User: How can a small protein grip a surface that mixes a helix bearing leucines and threonines with loops and acidic side chains, where burying an unpaired charge is costly? My binder is a 69-residue minibinder, and the target is an ASCH domain-containing protein from Actinomycetes.

Target: MWPRIGALRTLALGTPGELRATLNTLVLAGVKTATAGRLAEYAEEGEELEQVGERLVLVDDNDALAGVVEITGVEVVRFGDVPWEFARAEGEGDRSIEEWRAGHSAYWARLGTPVDDDTPIVCLRLRLVSGGEGGVASGDLGT

Starting binder: RIMSSAEEQAKLRKRFVSLRKDYKSEGALEEFQELLRLYEKLPDSEERRIIIKIIRRFIEERKNEEEDV

Co-folded model of the target and the binder:
């Protein structure tokens, strides 16, 4: 079960530390407009898929609000079928779908949850609604 | 302590966010070039590698747009 802040589920990107901080920065900058997760994690956590229009709280390593995003697309596809357009929207610097697959395969293997081409992946599209209560520039995000 | 490096990274992240929102404005190219130099001074890290690639792409795109005949 993922934590809530108020009525909203939280979105904790990547692993704690520099990766999470970087991915959050990319969302806040409008560069990252998509994120991918294993469908199996939803069952393991007892969570339903996000819905278009649902808002999530982007959190930092202290479980503090870093921003609010709105889900604009939800699709479950095989890992081997994730299209380059989605990988580009993830905004993580990949130059090809092959690079995206290699990076994500290695990421999930490192976590002990390896994937193959048939593994169902939840492909979320999202947009930044606010960078925190009252906006990123005015918010105290732990600096 | 890690306080100065972490504070510097946090300031650079805020600057990256602000510049990206205005990446087509006059002066953005020079600001991204300065931001690139600041990121290049950081110790090697996953953040450094990712952000530098993205900044370099923005710089190249802006240079191509400004040099069109």
């Amino acid at each position: 079960m993922w934590p809530r802040i108020g009525a909203l589920r939280t979105l904790a990107l990547g692993t704690p530390g520099e990766l999470r901080a970087t991915l959050n920065t990319l969302v806040l900058a409008g560069v990252k407009t998509a994120t991918a997760g294993r469908l199996a994690e939803y069952a393991e956590e007892g969570e339903e898929l996000e819905q278009v229009g649902e808002r999530l709280v982007l959190v930092d390593d202290n479980d503090a609000l870093a921003g609010v995003v709105e889900i604009t697309g939800v699709e479950v596809v095989r890992f081997g079928d994730v299209p380059w357009e989605f990988a580009r929207a993830e905004g993580e610097g990949d130059r090809s779908i092959e690079e995206w697959r290699a990076g994500h395969s290695a990421y999930w293997a490192r976590l002990g949850t390896p994937v193959d081409d048939d593994t169902p992946i939840v492909c979320l599209r999202l947009r930044l609604v606010s960078g925190g209560e009252g906006g990123v520039a005015s918010g105290d995000l732990g600096t | 302590r890690i306080m100065s490096s972490a504070e510097e990274q946090a300031k650079l992240r805020k600057r990256f966010v602000s510049l990206r929102k205005d990446y087509k404005s006059e002066g953005a190219l020079e600001e991204f070039q300065e931001l690139l130099r600041l990121y290049e001074k950081l110790p090697d890290s996953e953040e450094r590698r990712i952000i530098i690639k993205i900044i370099r792409r923005f710089i190249e795109e802006r240079k191509n747009e400004e040099e069109d005949v």

Model: It has to match both shape and charge, here using its helices 1 and 3. All structures and binding effects discussed are computed predictions, not measurements. Each step mutates the working design, meaning the best so far, and residues are the binder's unless assigned to the target.

User: Step 1 combines R13→M, V17→L and K53→R. R13 rests on target T25, V17 on target L28 and A29, and K53 grazes target G93 and E99. Does binding go down?

Model: Yes, predicted binding goes down, so the starting design stays. M13 and L17 both meet target T25, and R53 hydrogen-bonds to the target's E92 backbone. F16 loses target L26 and A29, and I51 loses target T22, suggesting poorer packing overall.

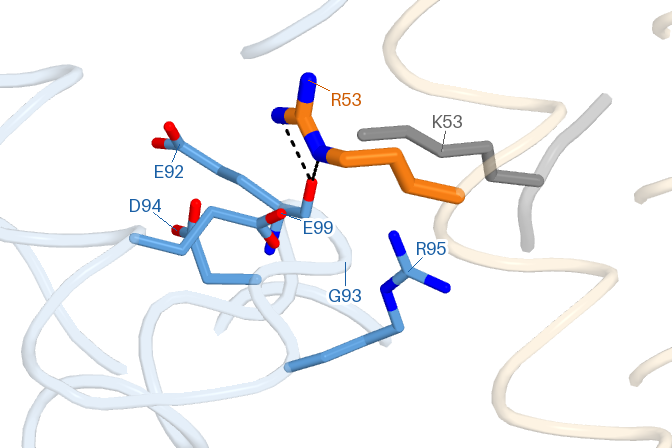
K53→R near target E92, G93 and E99, with the old side chain gray, the new one orange and target residues blue. In every panel, a dashed line is a polar contact in that particular model; the description keeps to bonds found in a majority of the models.

User: Step 2 makes A6→K, I54→V and R57→Y. A6 has no lasting contact, I54 touches target L26, and R57 lies near target R95. Tighter, looser or the same?

Model: Tighter, by prediction, and all three carry forward. V54 touches target L26 and E92, Y57 skims target R88 and R95, and K6 stays free. Salt bridges appear from E46 to target R110 and from K53 to target D94 and E99. Relieving repulsion between arginines may help, though no mutation is isolated.

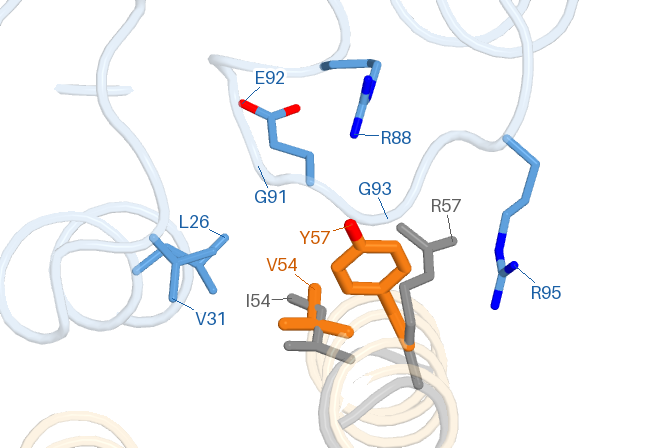
I54→V and R57→Y with target L26, R88, E92 and R95.

User: Step 3 brings R13→K, F16→I and E47→D. R13 contacts target A21 and T25; F16, target T25, L26 and A29; and E47, target E18 and T22. Is this a weaker or stronger partner?

Model: Much weaker, the prediction suggests. No reliable bound arrangement emerges, so contacts cannot explain it. Each replacement is smaller, which might leave the interface underfilled.

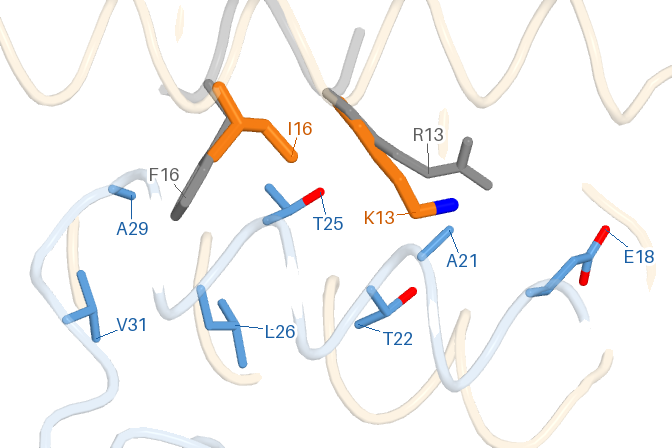
R13→K and F16→I with target A21, T25, L26 and A29.

User: Step 4 tries Q9→M, R20→K and I50→V. Q9 hydrogen-bonds to target E18, R20 lies against target A29 and V31, and I50 against target T22 and E92. Is this a better binder than the working design?

Model: No, it is predicted to be far poorer. M9 loses target E18 and V50 loses target E92, while K20 keeps both neighbours. The missing hydrogen bond and reduced packing may share the blame.

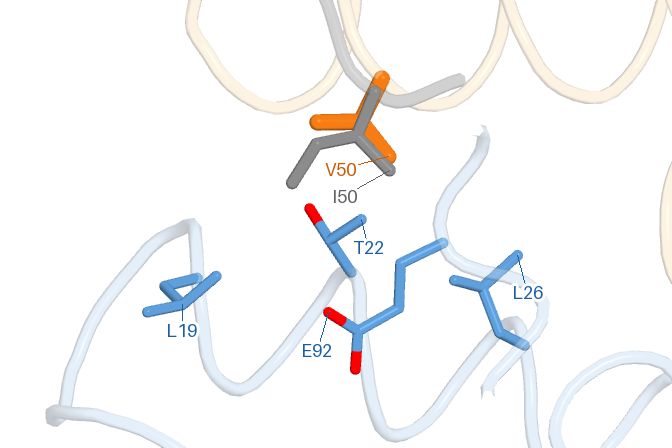
I50→V with target L19, T22, L26 and E92.

User: Step 5 is I51→M alone, in helix 3, where isoleucine touches target T22. Is binding preserved?

Model: Preserved and improved in the model, so M51 joins the working design. It touches target L26 as well as T22, probably because its flexible, unbranched chain reaches farther. That apparently outweighs F16 losing target T25 and E47 losing target T22.

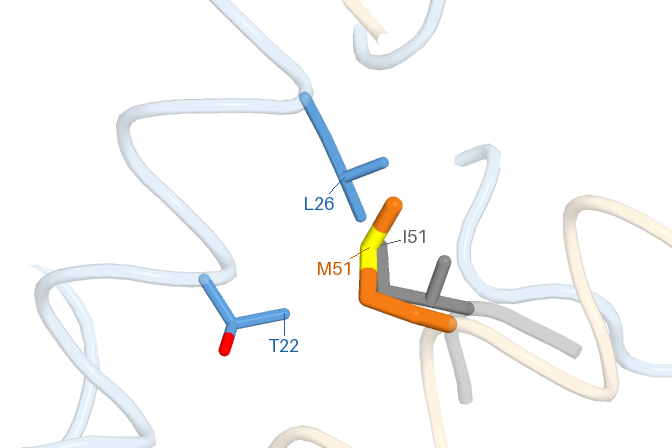
I51→M with target T22 and L26.

User: Step 6 combines R13→Y, E46→W and E47→Y. R13 sits on target A21 and T25, E46 on target L19, and E47 beside target E18. Does this enhance binding?

Model: No, it greatly reduces predicted binding. The binder has no dependable placement, leaving the cause uncertain. Three bulky rings may be hard to accommodate where flexible, charged chains sit.

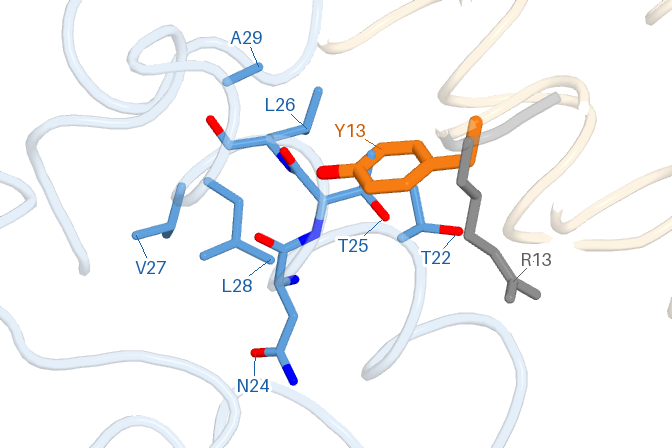
R13→Y, overlaid on the earlier design's pose, with target T22, T25 and L28.

User: Step 7 makes only R13→L, at that helix 1 contact with target A21 and T25. Does binding drop?

Model: Yes, computed binding drops sharply. L13 keeps both contacts and adds target T22, but F16 and V17 lose target A29, and S45 loses its hydrogen bond to target E18. Nonpolar packing seemingly cannot replace arginine's reach and positive tip.

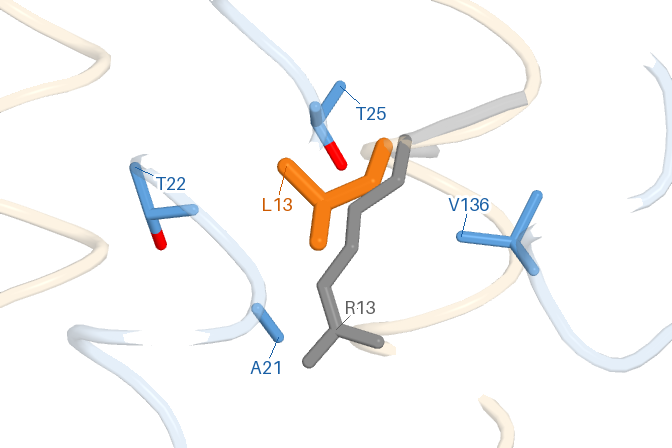
R13→L with target A21, T22 and T25.

User: Step 8 replaces the same arginine on target A21 and T25, using R13→H. What is the verdict: tighter, looser or the same?

Model: Far looser, as modelled. H13 retains those neighbours and hydrogen-bonds to target T22. Despite some gains elsewhere, Q9 and S45 both lose their hydrogen bonds to target E18. Like leucine, the shorter, mostly neutral histidine may suit this acidic neighbourhood less well.

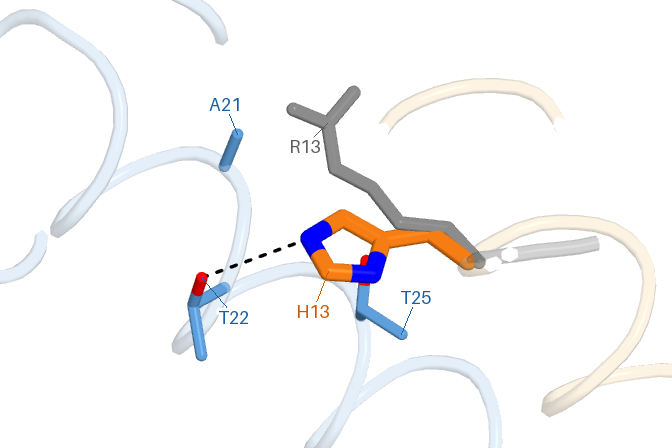
R13→H with target A21, T22 and T25.

User: Step 9 is K21→A, at a helix 1 lysine that just brushes target D140. Weaker or stronger?

Model: Apparently neither, by prediction, so K21 stays. The alanine has no persistent target contact, and the lysine's marginal one probably contributes little.

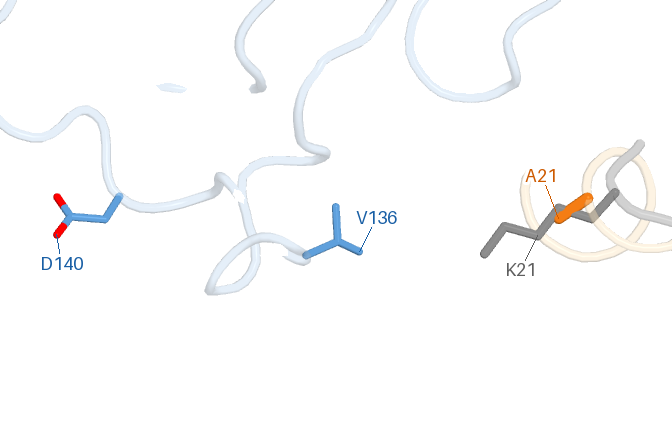
K21→A with target V136 and D140.

User: Step 10 reverses two charges with E46→K and E47→K. E46 touches target L19, and E47 sits against the likewise negative target E18. Is this version a better binder?

Model: No, it is a much poorer one in the prediction. The binder docks differently, with K46 forming a salt bridge to target D94 and K47 finding no steady partner. The added positive charge may draw this end of helix 3 toward the target's acidic loop.

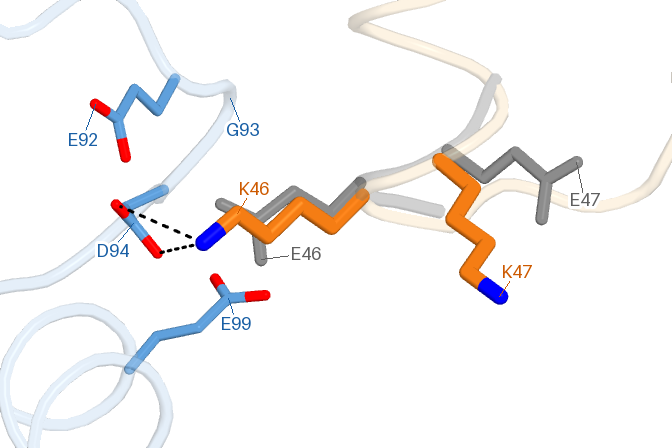
E46→K and E47→K, with the old binder overlaid on the new pose, near target E92, G93 and D94.

User: Step 11 makes E47→Y, K53→R and F58→R. E47 adjoins target E18, K53 bridges target D94 and E99, and F58 covers target V31. Is binding preserved?

Model: No, predicted binding is greatly reduced. Y47 meets target E18 and T22, but R53 gives up target E99 while bonding to the target's E92 backbone, and R58 hardly reaches target V31. Helix 1 also sheds contacts, so several losses probably add up.

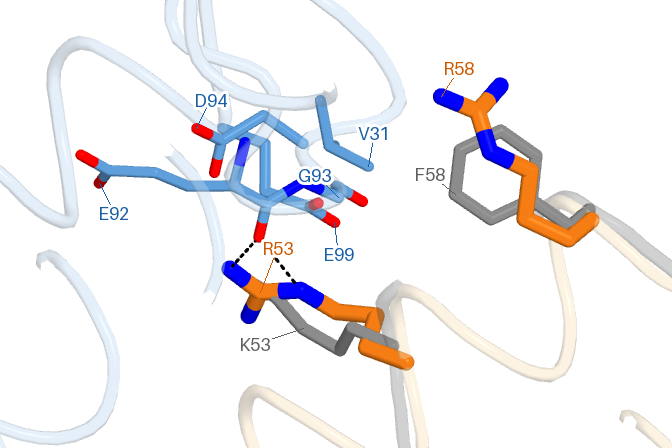
K53→R and F58→R with target V31, E92, D94 and E99.

User: Step 12 pairs M51→F with K53→R. M51 lies on target T22 and L26, while K53 pairs with target D94 and E99. Does this enhance binding?

Model: No, it reduces modelled binding. F51 trades target L26 for T25. R53 keeps target E99 but loses D94 and approaches the target's positive R95. Either the rigid ring or the larger charged group could be the poorer fit.

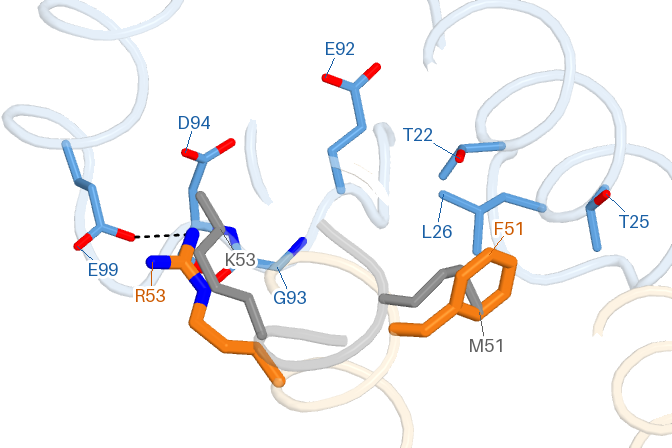
M51→F and K53→R with target T22, T25, L26, D94 and E99.

User: Step 13, Q9→N, shortens the side chain that hydrogen-bonds to target E18. Does binding go down?

Model: No, it is predicted to stay about level, and Q9 remains. N9 only grazes target E18, and M51 loses target L26. The hydrogen bond seems dispensable, though the contacts do not explain why the packing loss is tolerated.

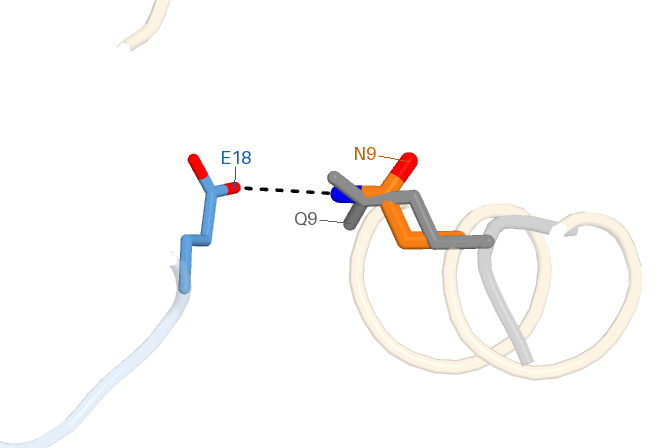
Q9→N with target E18.

User: Step 14 is V17→S, where valine nestles against target L28 and A29. Tighter, looser or the same?

Model: About the same, as computed, so V17 stays. S17 skims target T25, while F16 loses target A29 and M51 loses target L26. The valine's packing is probably peripheral.

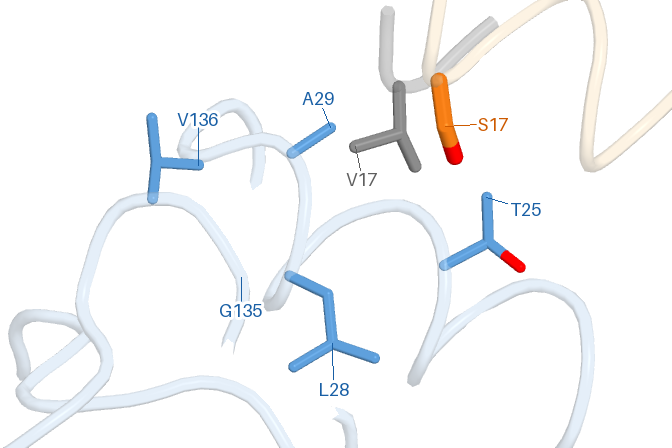
V17→S with target T25, L28 and A29.

User: Step 15 combines Q9→Y and E47→P. Q9 hydrogen-bonds to target E18, and E47 holds a like charge beside it. Is this a weaker or stronger partner?

Model: Stronger, it appears from the prediction, and both carry forward. Y9 rests on target E18, P47 fits against target E18, L19 and T22, and R13 gains a salt bridge to target E18, although S45 loses its hydrogen bond there. Proline removes a repelling charge and is often tolerated near a helix's start, which may help, but neither mutation is tested alone.

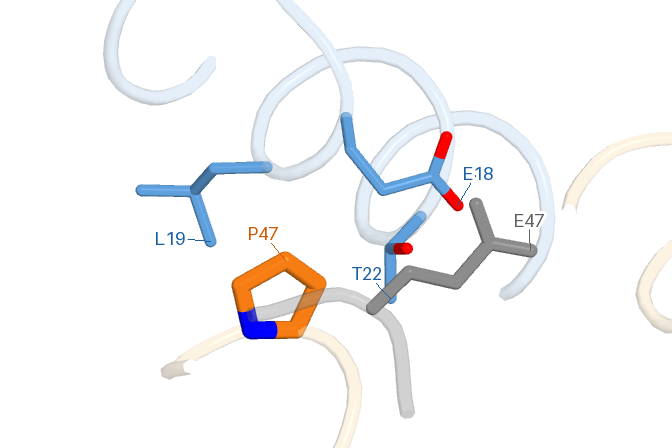
E47→P with target E18, L19 and T22.

User: Step 16 makes Y9→Q and V54→A. Y9 touches target E18, and V54 touches target L26 and E92. Does this bind better than the working design?

Model: No, it is predicted to be poorer, so neither is kept. Q9 still touches target E18, but A54 scarcely reaches its neighbours. P47 loses target T22 and M51 loses target L26. Alanine may leave a gap, though removing the tyrosine could also matter.

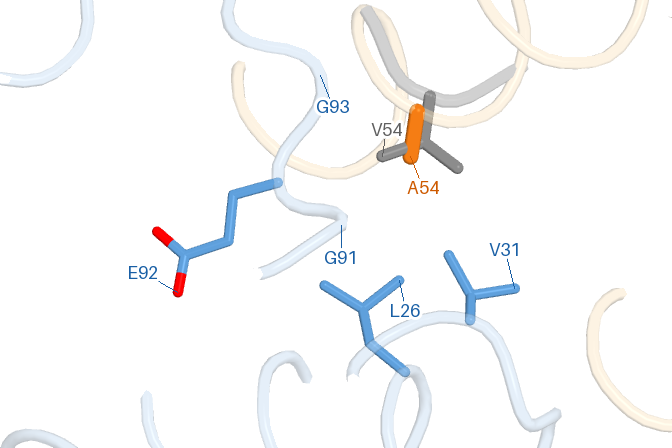
V54→A with target L26, G91, E92 and G93.

User: Which design is best overall?

Model: The one from step 15, carrying A6→K, Q9→Y, E47→P, I51→M, I54→V and R57→Y. It is predicted to bind far better than the start, with a confidently modelled interface.

Final binder: RIMSSKEEYAKLRKRFVSLRKDYKSEGALEEFQELLRLYEKLPDSEPRRIMIKVIRYFIEERKNEEEDV

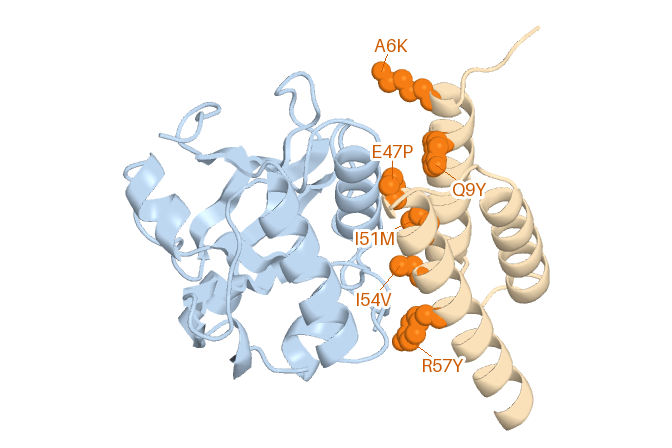
The final complex, with the target pale blue, the binder pale orange and side chains that differ from the start as orange spheres.

User: What does this target want from a binder?

Model: The predictions favor nonpolar packing around target L26 and V31, supplied by F16, M51, V54 and F58, with R20 alongside and I50 against target E92. Single mutations give the clearest evidence: flexible methionine beats isoleucine at 51, and arginine far outperforms leucine or histidine at 13.

They also favor matched charges, with R13 near target E18, E46 near target R110, and K53 between target D94 and E99. Uncharged Y9 and P47 by target E18, and Y57 by target R95, belong to improved combinations. Positions 17 and 21 tolerate the smaller residues tried.

Above all, they argue against replacing R13. With less certainty, because these mutations come in groups, they disfavor lysines or aromatic rings at 46 and 47, arginine at 53 or 58, phenylalanine at 51, and shrinking F16, I50 or V54.